# Mutating a minibinder against an Omnitrophica flavoprotein domain

The target was the DNA/pantothenate metabolism flavoprotein C-terminal domain-containing protein from an Omnitrophica bacterium.

Target sequence: MVRPKKIRVLVTAGPTWVRIDRVRVLTNLFSGRTGFLIAKFLKDKGFPTTLLLGPARFISEAKGLNLIRFKYFEELRSLIKKELKGRAYKVVIHSAAVSDYKPLKVYKGKISSSQDRLLIELKPTPKIIKEIRRIRPDIYLIQFKLEVGETKNKLIDKAYKSLLENNSDLVVANDLKDIRGSGHRAYLIDREKNVEVIRGRRDLAQKLFRVVKKLGRENV

Starting minibinder, 63 residues: MKVKDDNLVIEFIKEDGKIKGYVYYKNKLIADFELSKDGKAELYIMIDDELVILYFILSSSSF

Predicted structure:
């Protein structure tokens, strides 16, 4: 008996760095643990899973997980393009916390502490989420969206707007206050603006597994 | 008309052995911060209703 072929999943997780000078970087504090747990859960459920993981301070190895590490924004950008062109991924879970800005020029040396004043101009980075959709219009794209200080309704509205702007299929929305709490509440929002409440990392992984499982049965 | 009005400018000022930072968007001050002794700062700032997170860290070991 021939088993149905499991769909292939690409997960991005963790922060990116952009250089300021030889020794300093801009980044963010998101560890990539949530994206790692999702990737591990999907792999343990039998889905071929590649994880692109940024700098992490937790144990990030799992048997059978295709783990590729990066540090810098351009490394992640290049890896994503390579993977999307080289493999038949059906699902992309883009949970990486990519840098939104980079210096106009990278300073060649360490910025001297003897200077009393220094100005650094930063320009917006290319939007990786939009590039993913452009390279692969056919994939199921799962986006993450973080907000600060929003009510439930405003958080949902902003995340839904972002989903439409990026032509994503699903968005996982958090407010910073809910990440710091023990509840880890999030909202899962689809293209029809159906909303499902997520209560913690394990619940998130389970709900995303159900989405991927359904896509594998439909062979979309 | 300047095409680069989407850029940020960060001004670092050394005062009393500390380094303070000031973030400008469209020539307006939108945030300020102080670097820790090891050159770290974490910023959560709103730019055109979008959350931008900036964290300065050392990319190499201490000396």
């Amino acid at each position: 008996m021939v088993r149905p072929k499991k769909i292939r999943v690409l997960v991005t997780a963790g922060p990116t760095w952009v250089r300021i000078d030889r020794v300093r970087v801009l980044t963010n504090l998101f560890s990539g643990r949530t994206g790692f747990l999702i990737a591990k859960f999907l792999k343990d459920k039998g889905f071929p899973t590649t994880l692109l993981l940024g700098p992490a301070r937790f144990i990030s190895e799992a048997k059978g997980l295709n783990l590729i590490r990066f540090k810098y924004f351009e490394e992640l950008r290049s890896l994503i393009k390579k993977e999307l062109k080289g493999r038949a991924y059906k699902v992309v879970i883009h949970s990486a916390a990519v840098s939104d800005y980079k210096p106009l020029k990278v300073y060649k040396g360490k910025i001297s502490s003897s200077q009393d004043r220094l100005l650094i101009e930063l320009k917006p980075t290319p939007k990786i989420i939009k590039e993913i959709r452009r390279i692969r219009p056919d994939i199921y794209l799962i986006q993450f969206k973080l907000e600060v200080g929003e009510t439930k309704n405003k958080l949902i509205d902003k995340a839904y707007k972002s989903l439409l702007e990026n032509n994503s299929d699903l968005v996982v929305a958090n407010d910073l206050k809910d990440i710091r709490g023990s509840g880890h509440r999030a909202y899962l929002i689809d293209r029809e603006k159906n909303v499902e409440v997520i209560r913690g990392r394990r619940d998130l992984a389970q709900k995303l597994f159900r989405v991927v499982k359904k896509l594998g049965r439909e062979n979309v | 008309m300047k095409v680069k009005d989407d850029n940020l400018v960060i001004e670092f000022i050394k005062e009393d052995g500390k380094i303070k930072g000031y973030v400008y968007y469209k020539n307006k001050l939108i945030a300020d911060f102080e670097l820790s002794k090891d050159g770290k700062a974490e910023l959560y700032i709103m730019i055109d209703d979008e959350l931008v997170i900036l964290y300065f860290i050392l990319s190499s070991s201490s000396f």

In the starting model, the binder paired its strands with the target's through backbone hydrogen bonds. Binder strand 1 ran along target residues D116 to L122, and strand 5 along target V25 to T27. Hydrophobic binder side chains met target I20, L26, Y101, I120 and L122, while salt bridges reached target R117 and K145.

All structures and effects on binding described here came from computation, not experiment. Each round mutated the best binder so far, called the reference, and was judged against it.

## Round 1: I13F, I53L and L54R

What these mutations did, basically, was reduce predicted binding sharply. Binder I53 had rested against target F30, while I13 and L54 had only grazed the target. The variant could not be placed reliably, so its contacts were unknown. Arginine may have been a poor fit in the largely hydrophobic strand 5.

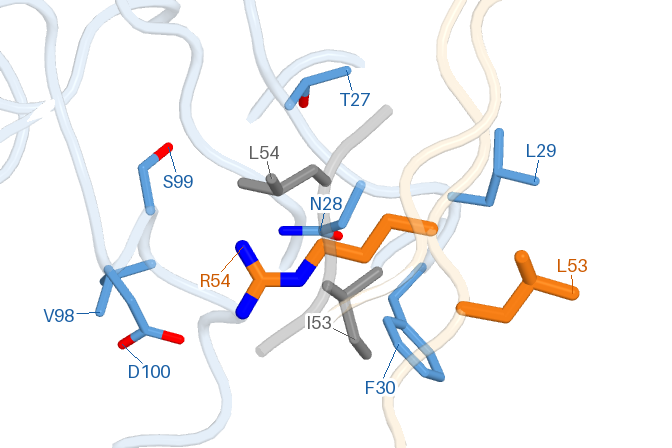
I53L and L54R, overlaid on the earlier pose near target T27, L29 and F30, with old side chains gray, new ones orange and target residues blue. Each close-up shows one of several predicted models, with close polar atoms joined by dashes; the description keeps to bonds found in a majority of the models.

## Round 2: M1L, V9L and A31G

This variant's predicted affinity probably rose above the reference's. Binder V9 had only brushed the target's strand, whereas the longer L9 lay against target L119 and E121. Binder L1 also reached target L119, binder V3 gained contact with target E121, and position 31 still had no lasting contact. Better cover of an exposed leucine was a plausible reason. All three mutations were carried forward.

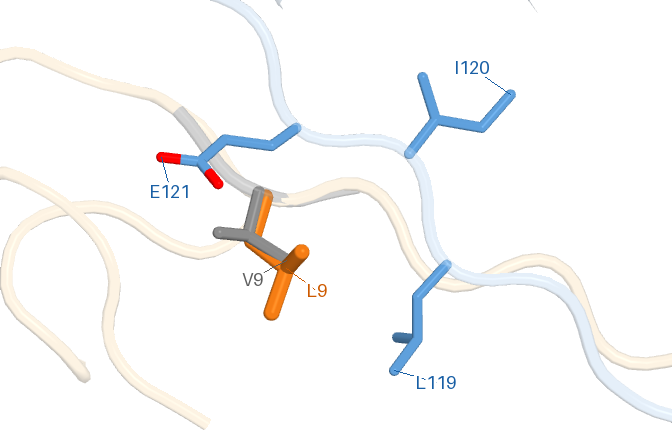
V9L beside target L119, I120 and E121.

## Round 3: L8K and I10L

It seemed from the prediction that this variant bound far less strongly than the reference. Binder L8 had nestled against target Y101 and L122. Lysine kept the backbone pairing and hydrogen-bonded to Y101, but lost the packing against L122, while binder L10 touched target I120 and L122. A charge in hydrophobic surroundings may have cost more than the hydrogen bond repaid.

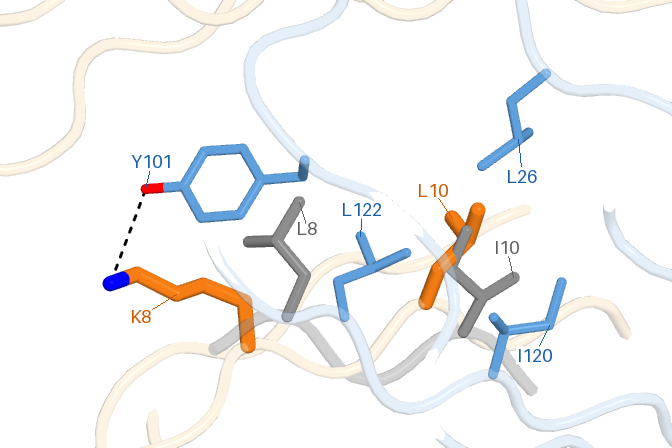
L8K and I10L among target L26, Y101, I120 and L122.

## Round 4: N7G, I10R and F12E

Here N7G, I10R and F12E were examined, and modelled binding was greatly diminished. Binder N7 had hydrogen-bonded to target E121, while binder I10 and F12 had covered target L122 and I120. No dependable complex emerged, but replacing those hydrophobic side chains with charged ones likely undermined strand 1.

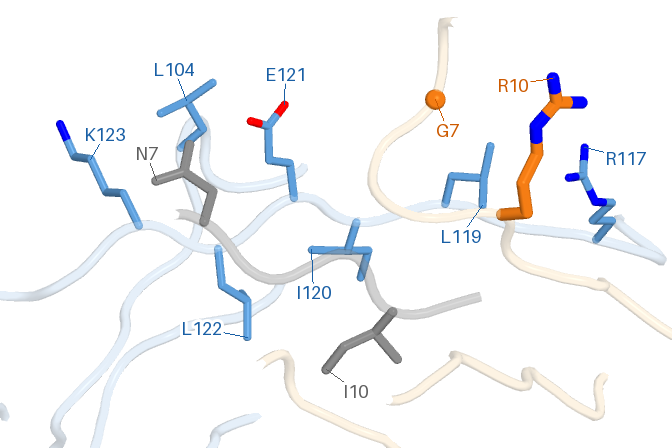
N7G and I10R, overlaid on the earlier pose near target I120, E121, L122 and K123.

## Round 5: K2Q, L8E and F56Q

What this set did was cut predicted binding severely. Binder E8 kept leucine's contacts but brought a charge to target Y101 and L122. Binder F56 had lain against target I20 and L26, whereas Q56 took over binder Y55's backbone bond to target T27, suggesting that strand 5 had slipped in register. Position 2 lost only a faint contact.

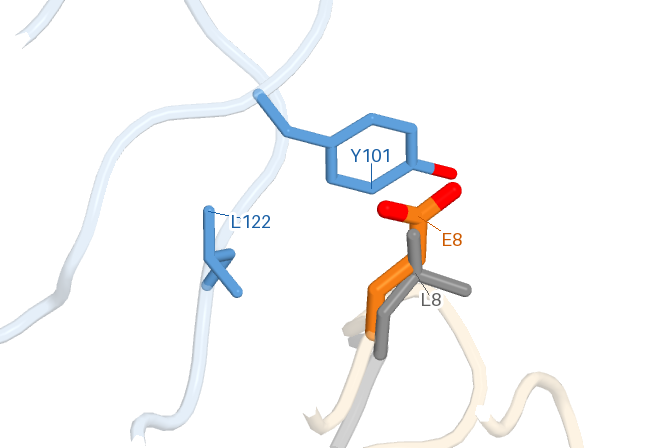
L8E beside target Y101 and L122.

## Round 6: L9D and I57K

This variant's computed affinity probably sank far below the reference's. Binder L9 had leaned on target L119 and E121, and binder I57 on target V25. The new arrangement was too uncertain to read. Aspartate may have repelled E121, and lysine may have made a poor partner for valine.

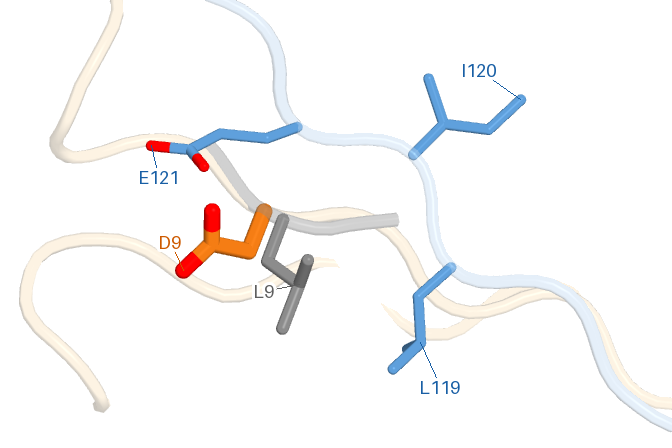
L9D, overlaid on the earlier pose beside target L119, I120 and E121.

## Round 7: L9F, M46E and L58I

In the model, this variant seemed to bind less strongly than the reference. Binder F9 and I58 kept their predecessors' partners. Binder M46 had touched target V148, whereas E46 formed a salt bridge with target K158, which binder D49 lost. E46 also sat near target E147 and E150, so it may have added repulsion while merely replacing an existing bridge.

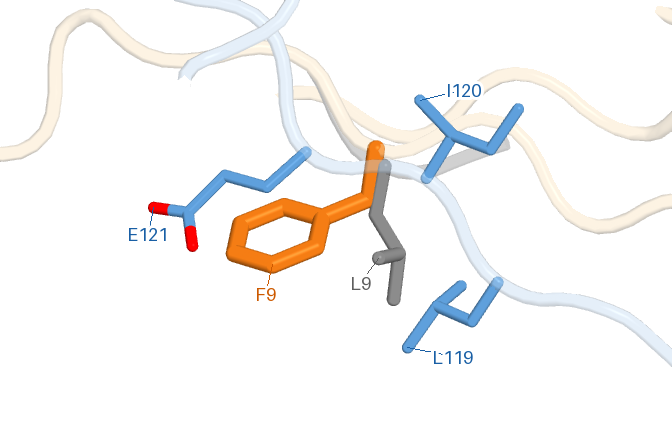
L9F beside target L119, I120 and E121.

## Round 8: D6S, L8W and E11H

This round examined D6S, L8W and E11H, which greatly weakened predicted binding. Binder D6 had touched target P124, and binder E11 had formed a salt bridge with target R117. The variant had no trustworthy placement. Tryptophan may have been too bulky beside target Y101 and L122, and a mostly neutral histidine would hardly replace glutamate's charge.

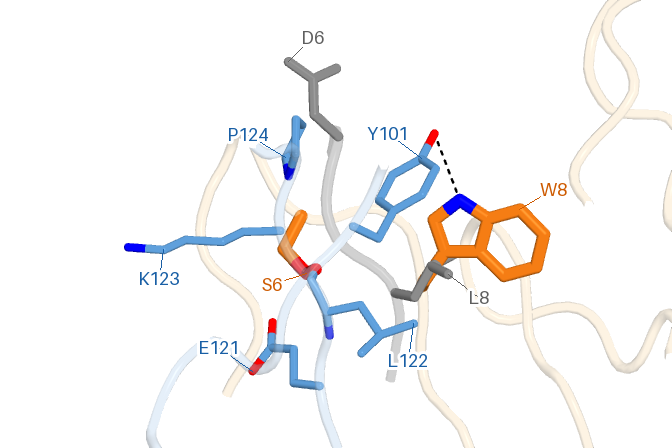
L8W and D6S near target Y101, L122 and P124.

## Round 9: D49M, L54V and S59D

The basic effect of these mutations was to lower predicted binding. Binder M49 lost aspartate's salt bridge and hydrogen bond to target K158, and the shorter V54 scarcely reached target L26, which leucine had covered. Binder D59 gained a salt bridge with target K110, apparently too little to compensate.

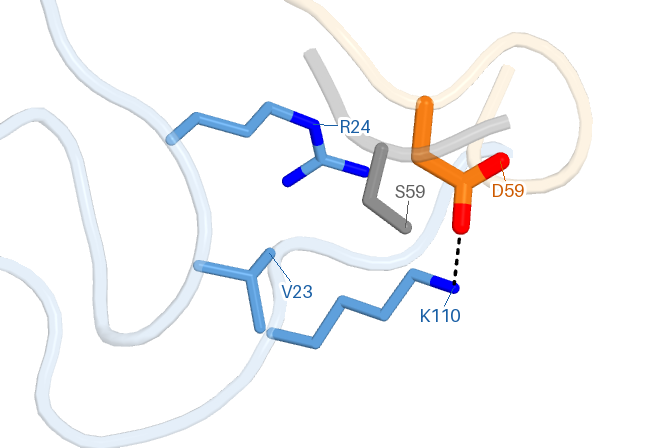
S59D near target V23, R24 and K110.

## Round 10: L8Y, F56V and I57M

The expected affinity of this variant probably fell far below the reference's. Binder Y8 kept leucine's contacts, but V56 lost target I20 while retaining target L26, and binder M57 lost the backbone bond to target V25. No charge had been added, which suggested that side-chain shape mattered as well as hydrophobicity.

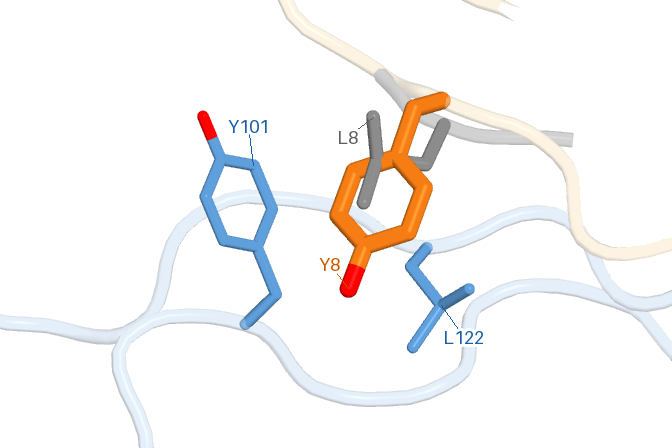
L8Y beside target Y101 and L122.

## Round 11: D49F, E50L and L54R

It appeared from the computation that this variant bound less tightly than the reference. Binder D49 and E50 had formed salt bridges with target K158 and K145, and their hydrophobic replacements made only glancing contact. At binder position 54, arginine left target L26 for L29. Losing the charge pairing was a likely cost, though inseparable from that shift.

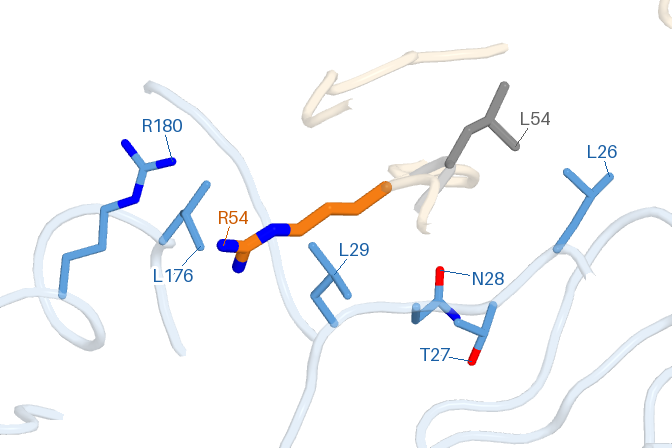
L54R near target L26, L29, L176 and R180.

## Round 12: I10V and Y44I

Here I10V and Y44I were tested, and predicted binding was enhanced. Binder V10 kept the backbone bond to target I120 and the contact with target L122. Binder I44 largely gave up tyrosine's contacts with target L29, L176 and R180. Elsewhere, binder I13, E15 and I53 gained contacts with target I111, Q115 and L176, respectively. The local contacts did not explain the gain, though smaller side chains may have let the binder settle differently. Both mutations were carried forward.

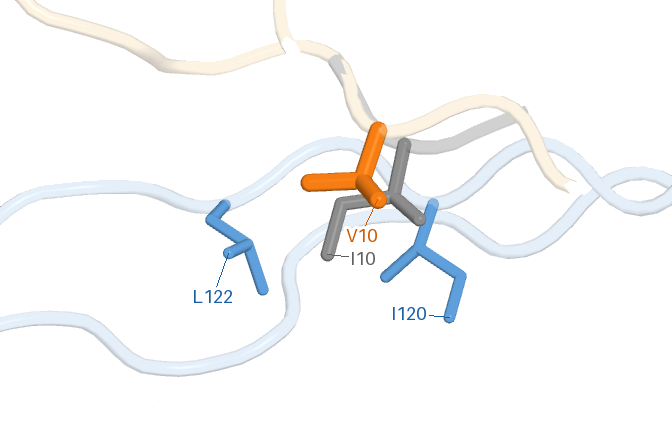
I10V beside target I120 and L122.

## Round 13: L8K and E15N

What this pair did was reduce modelled binding steeply. Binder K8 hydrogen-bonded to target Y101 and this time stayed against target L122, while binder N15 lost the hydrogen bond to target Q115. Binder I47 also left Y101. As in round 3, burying lysine's charge was a plausible penalty.

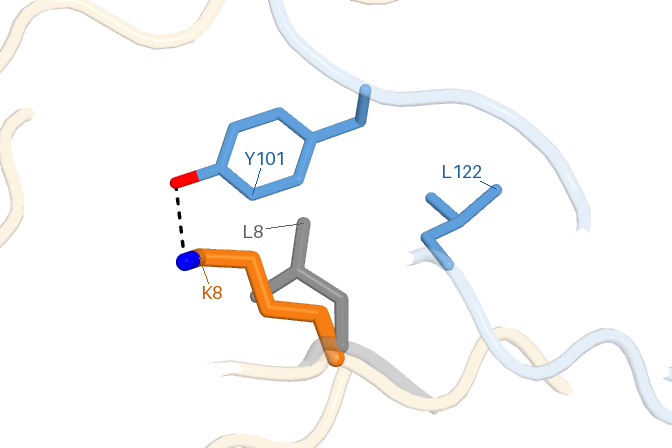
L8K beside target Y101 and L122.

## Round 14: V10I, V52T and L58I

This variant's predicted affinity probably dropped below the reference's. Binder I10 kept valine's partners, T52 set a polar group by target Y101, and I58 drew back from target R24. The contacts gained elsewhere in round 12 disappeared, hinting that V10 had supported them, although the accompanying mutations left that unproven.

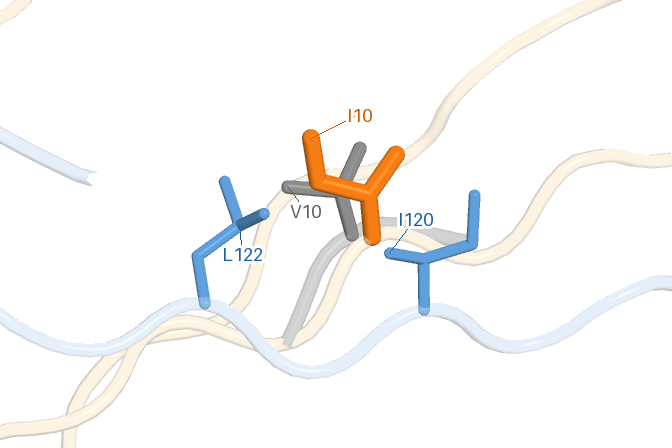
V10I beside target I120 and L122.

## Round 15: N7D, K14I and L58M

The prediction suggested that this variant bound less strongly than the reference. Binder N7 had hydrogen-bonded to target E121, whereas D7 faced it with a like charge. Binder I14 exchanged backbone pairing with target D116 for a bond to target Q115, and binder M58 stayed against target R24. Repulsion and a disturbed strand end could both have contributed.

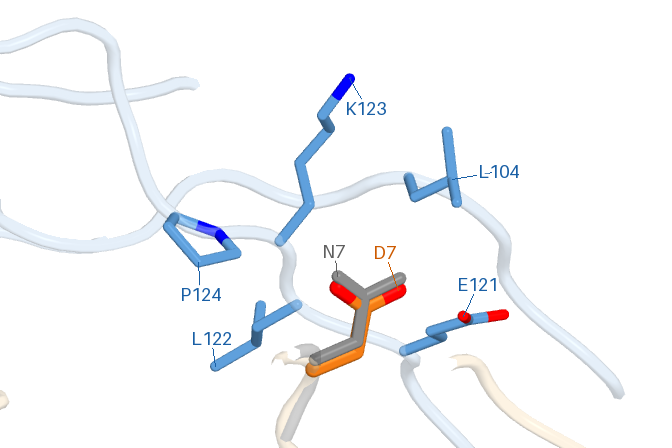
N7D near target E121, L122 and K123.

## Round 16: K14V, E15R and F63M

Here K14V, E15R and F63M were examined, and computed binding was essentially unaffected. Binder V14 preserved the backbone bond to target D116, but R15 lost target Q115 and M63 left target D116 to L118. New contacts, such as binder F12 with target I111, may have offset the losses. The reference stayed as it was.

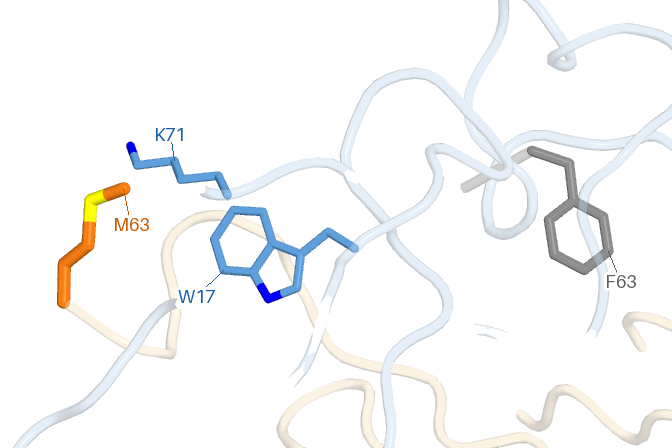
F63M near target W17 and K71, with the old binder overlaid on the new pose.

## Round 17: M46R, L51P and L58F

What these mutations did, basically, was boost predicted binding. Binder M46 had only skimmed the target, whereas R46 hydrogen-bonded to the backbone of target V148 and formed a salt bridge with target E150, despite the nearby target K158. Arginine seemed to suit this acidic patch better than round 7's glutamate. Binder F58 kept target R24 and added L118, while binder P51 kept target E147 and V148 but lost L146. No mutation was tested alone, and all three were carried forward.

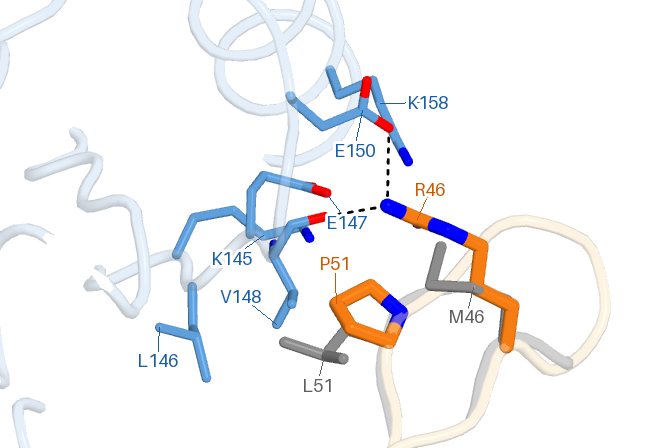
L51P and M46R near target E147, V148, E150 and K158.

## Round 18: D6N, D38E and L43V

This variant's predicted affinity probably stayed level with the reference's. Binder N6 touched target P124 as aspartate had, and positions 38 and 43 made no lasting contact before or after. A few contacts shifted elsewhere with little apparent consequence, and the mutations were not kept.

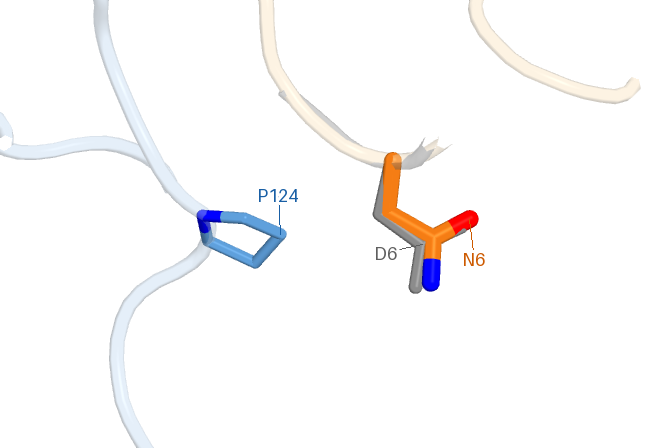
D6N beside target P124.

## The final design

The best design came from round 17 and was predicted to bind far better than the start. It carried M1L, V9L, I10V, A31G, Y44I, M46R, L51P and L58F.

Final sequence: LKVKDDNLLVEFIKEDGKIKGYVYYKNKLIGDFELSKDGKAELIIRIDDEPVILYFIFSSSSF

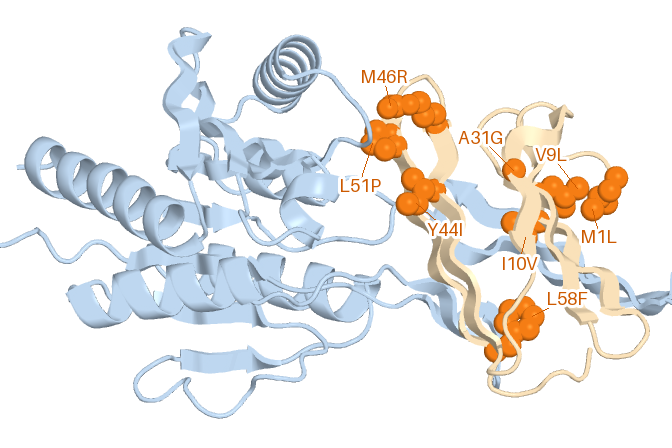
The final complex, with the target pale blue, the binder pale orange and side chains that differ from the start as orange spheres.

## What this target wants from a binder

The predictions favored backbone pairing along both target strands: binder positions 8, 10, 12 and 14 with target L122, I120, L118 and D116, and binder 55, 57 and 59 with target T27, V25 and V23. Because mutations always came in groups, individual side-chain preferences remained inferences.

On strand 1, the favored binder had leucine at 8 against target Y101 and L122, leucine at 9 over target L119, compact valine at 10 and phenylalanine at 12. Binder N7 and E11 supplied polar partners for target E121 and R117. On strand 5, the predictions favored hydrophobic side chains with enough reach: binder L54 and F56 against target L26, binder I57 opposite target V25, and binder F58 against target R24 and L118.

Beside these strands, they favored complementary charges, with binder D49 and E50 facing target K158 and K145, and binder R46 facing target E150.

The predictions disfavored variants with charged or large aromatic residues at binder position 8, charges at 9, 10, 12, 54 or 57, or smaller side chains at 54 or 56. They also disfavored those that added acids at binder positions 7 or 46, beside target glutamates, or removed the acids paired with the target's lysines.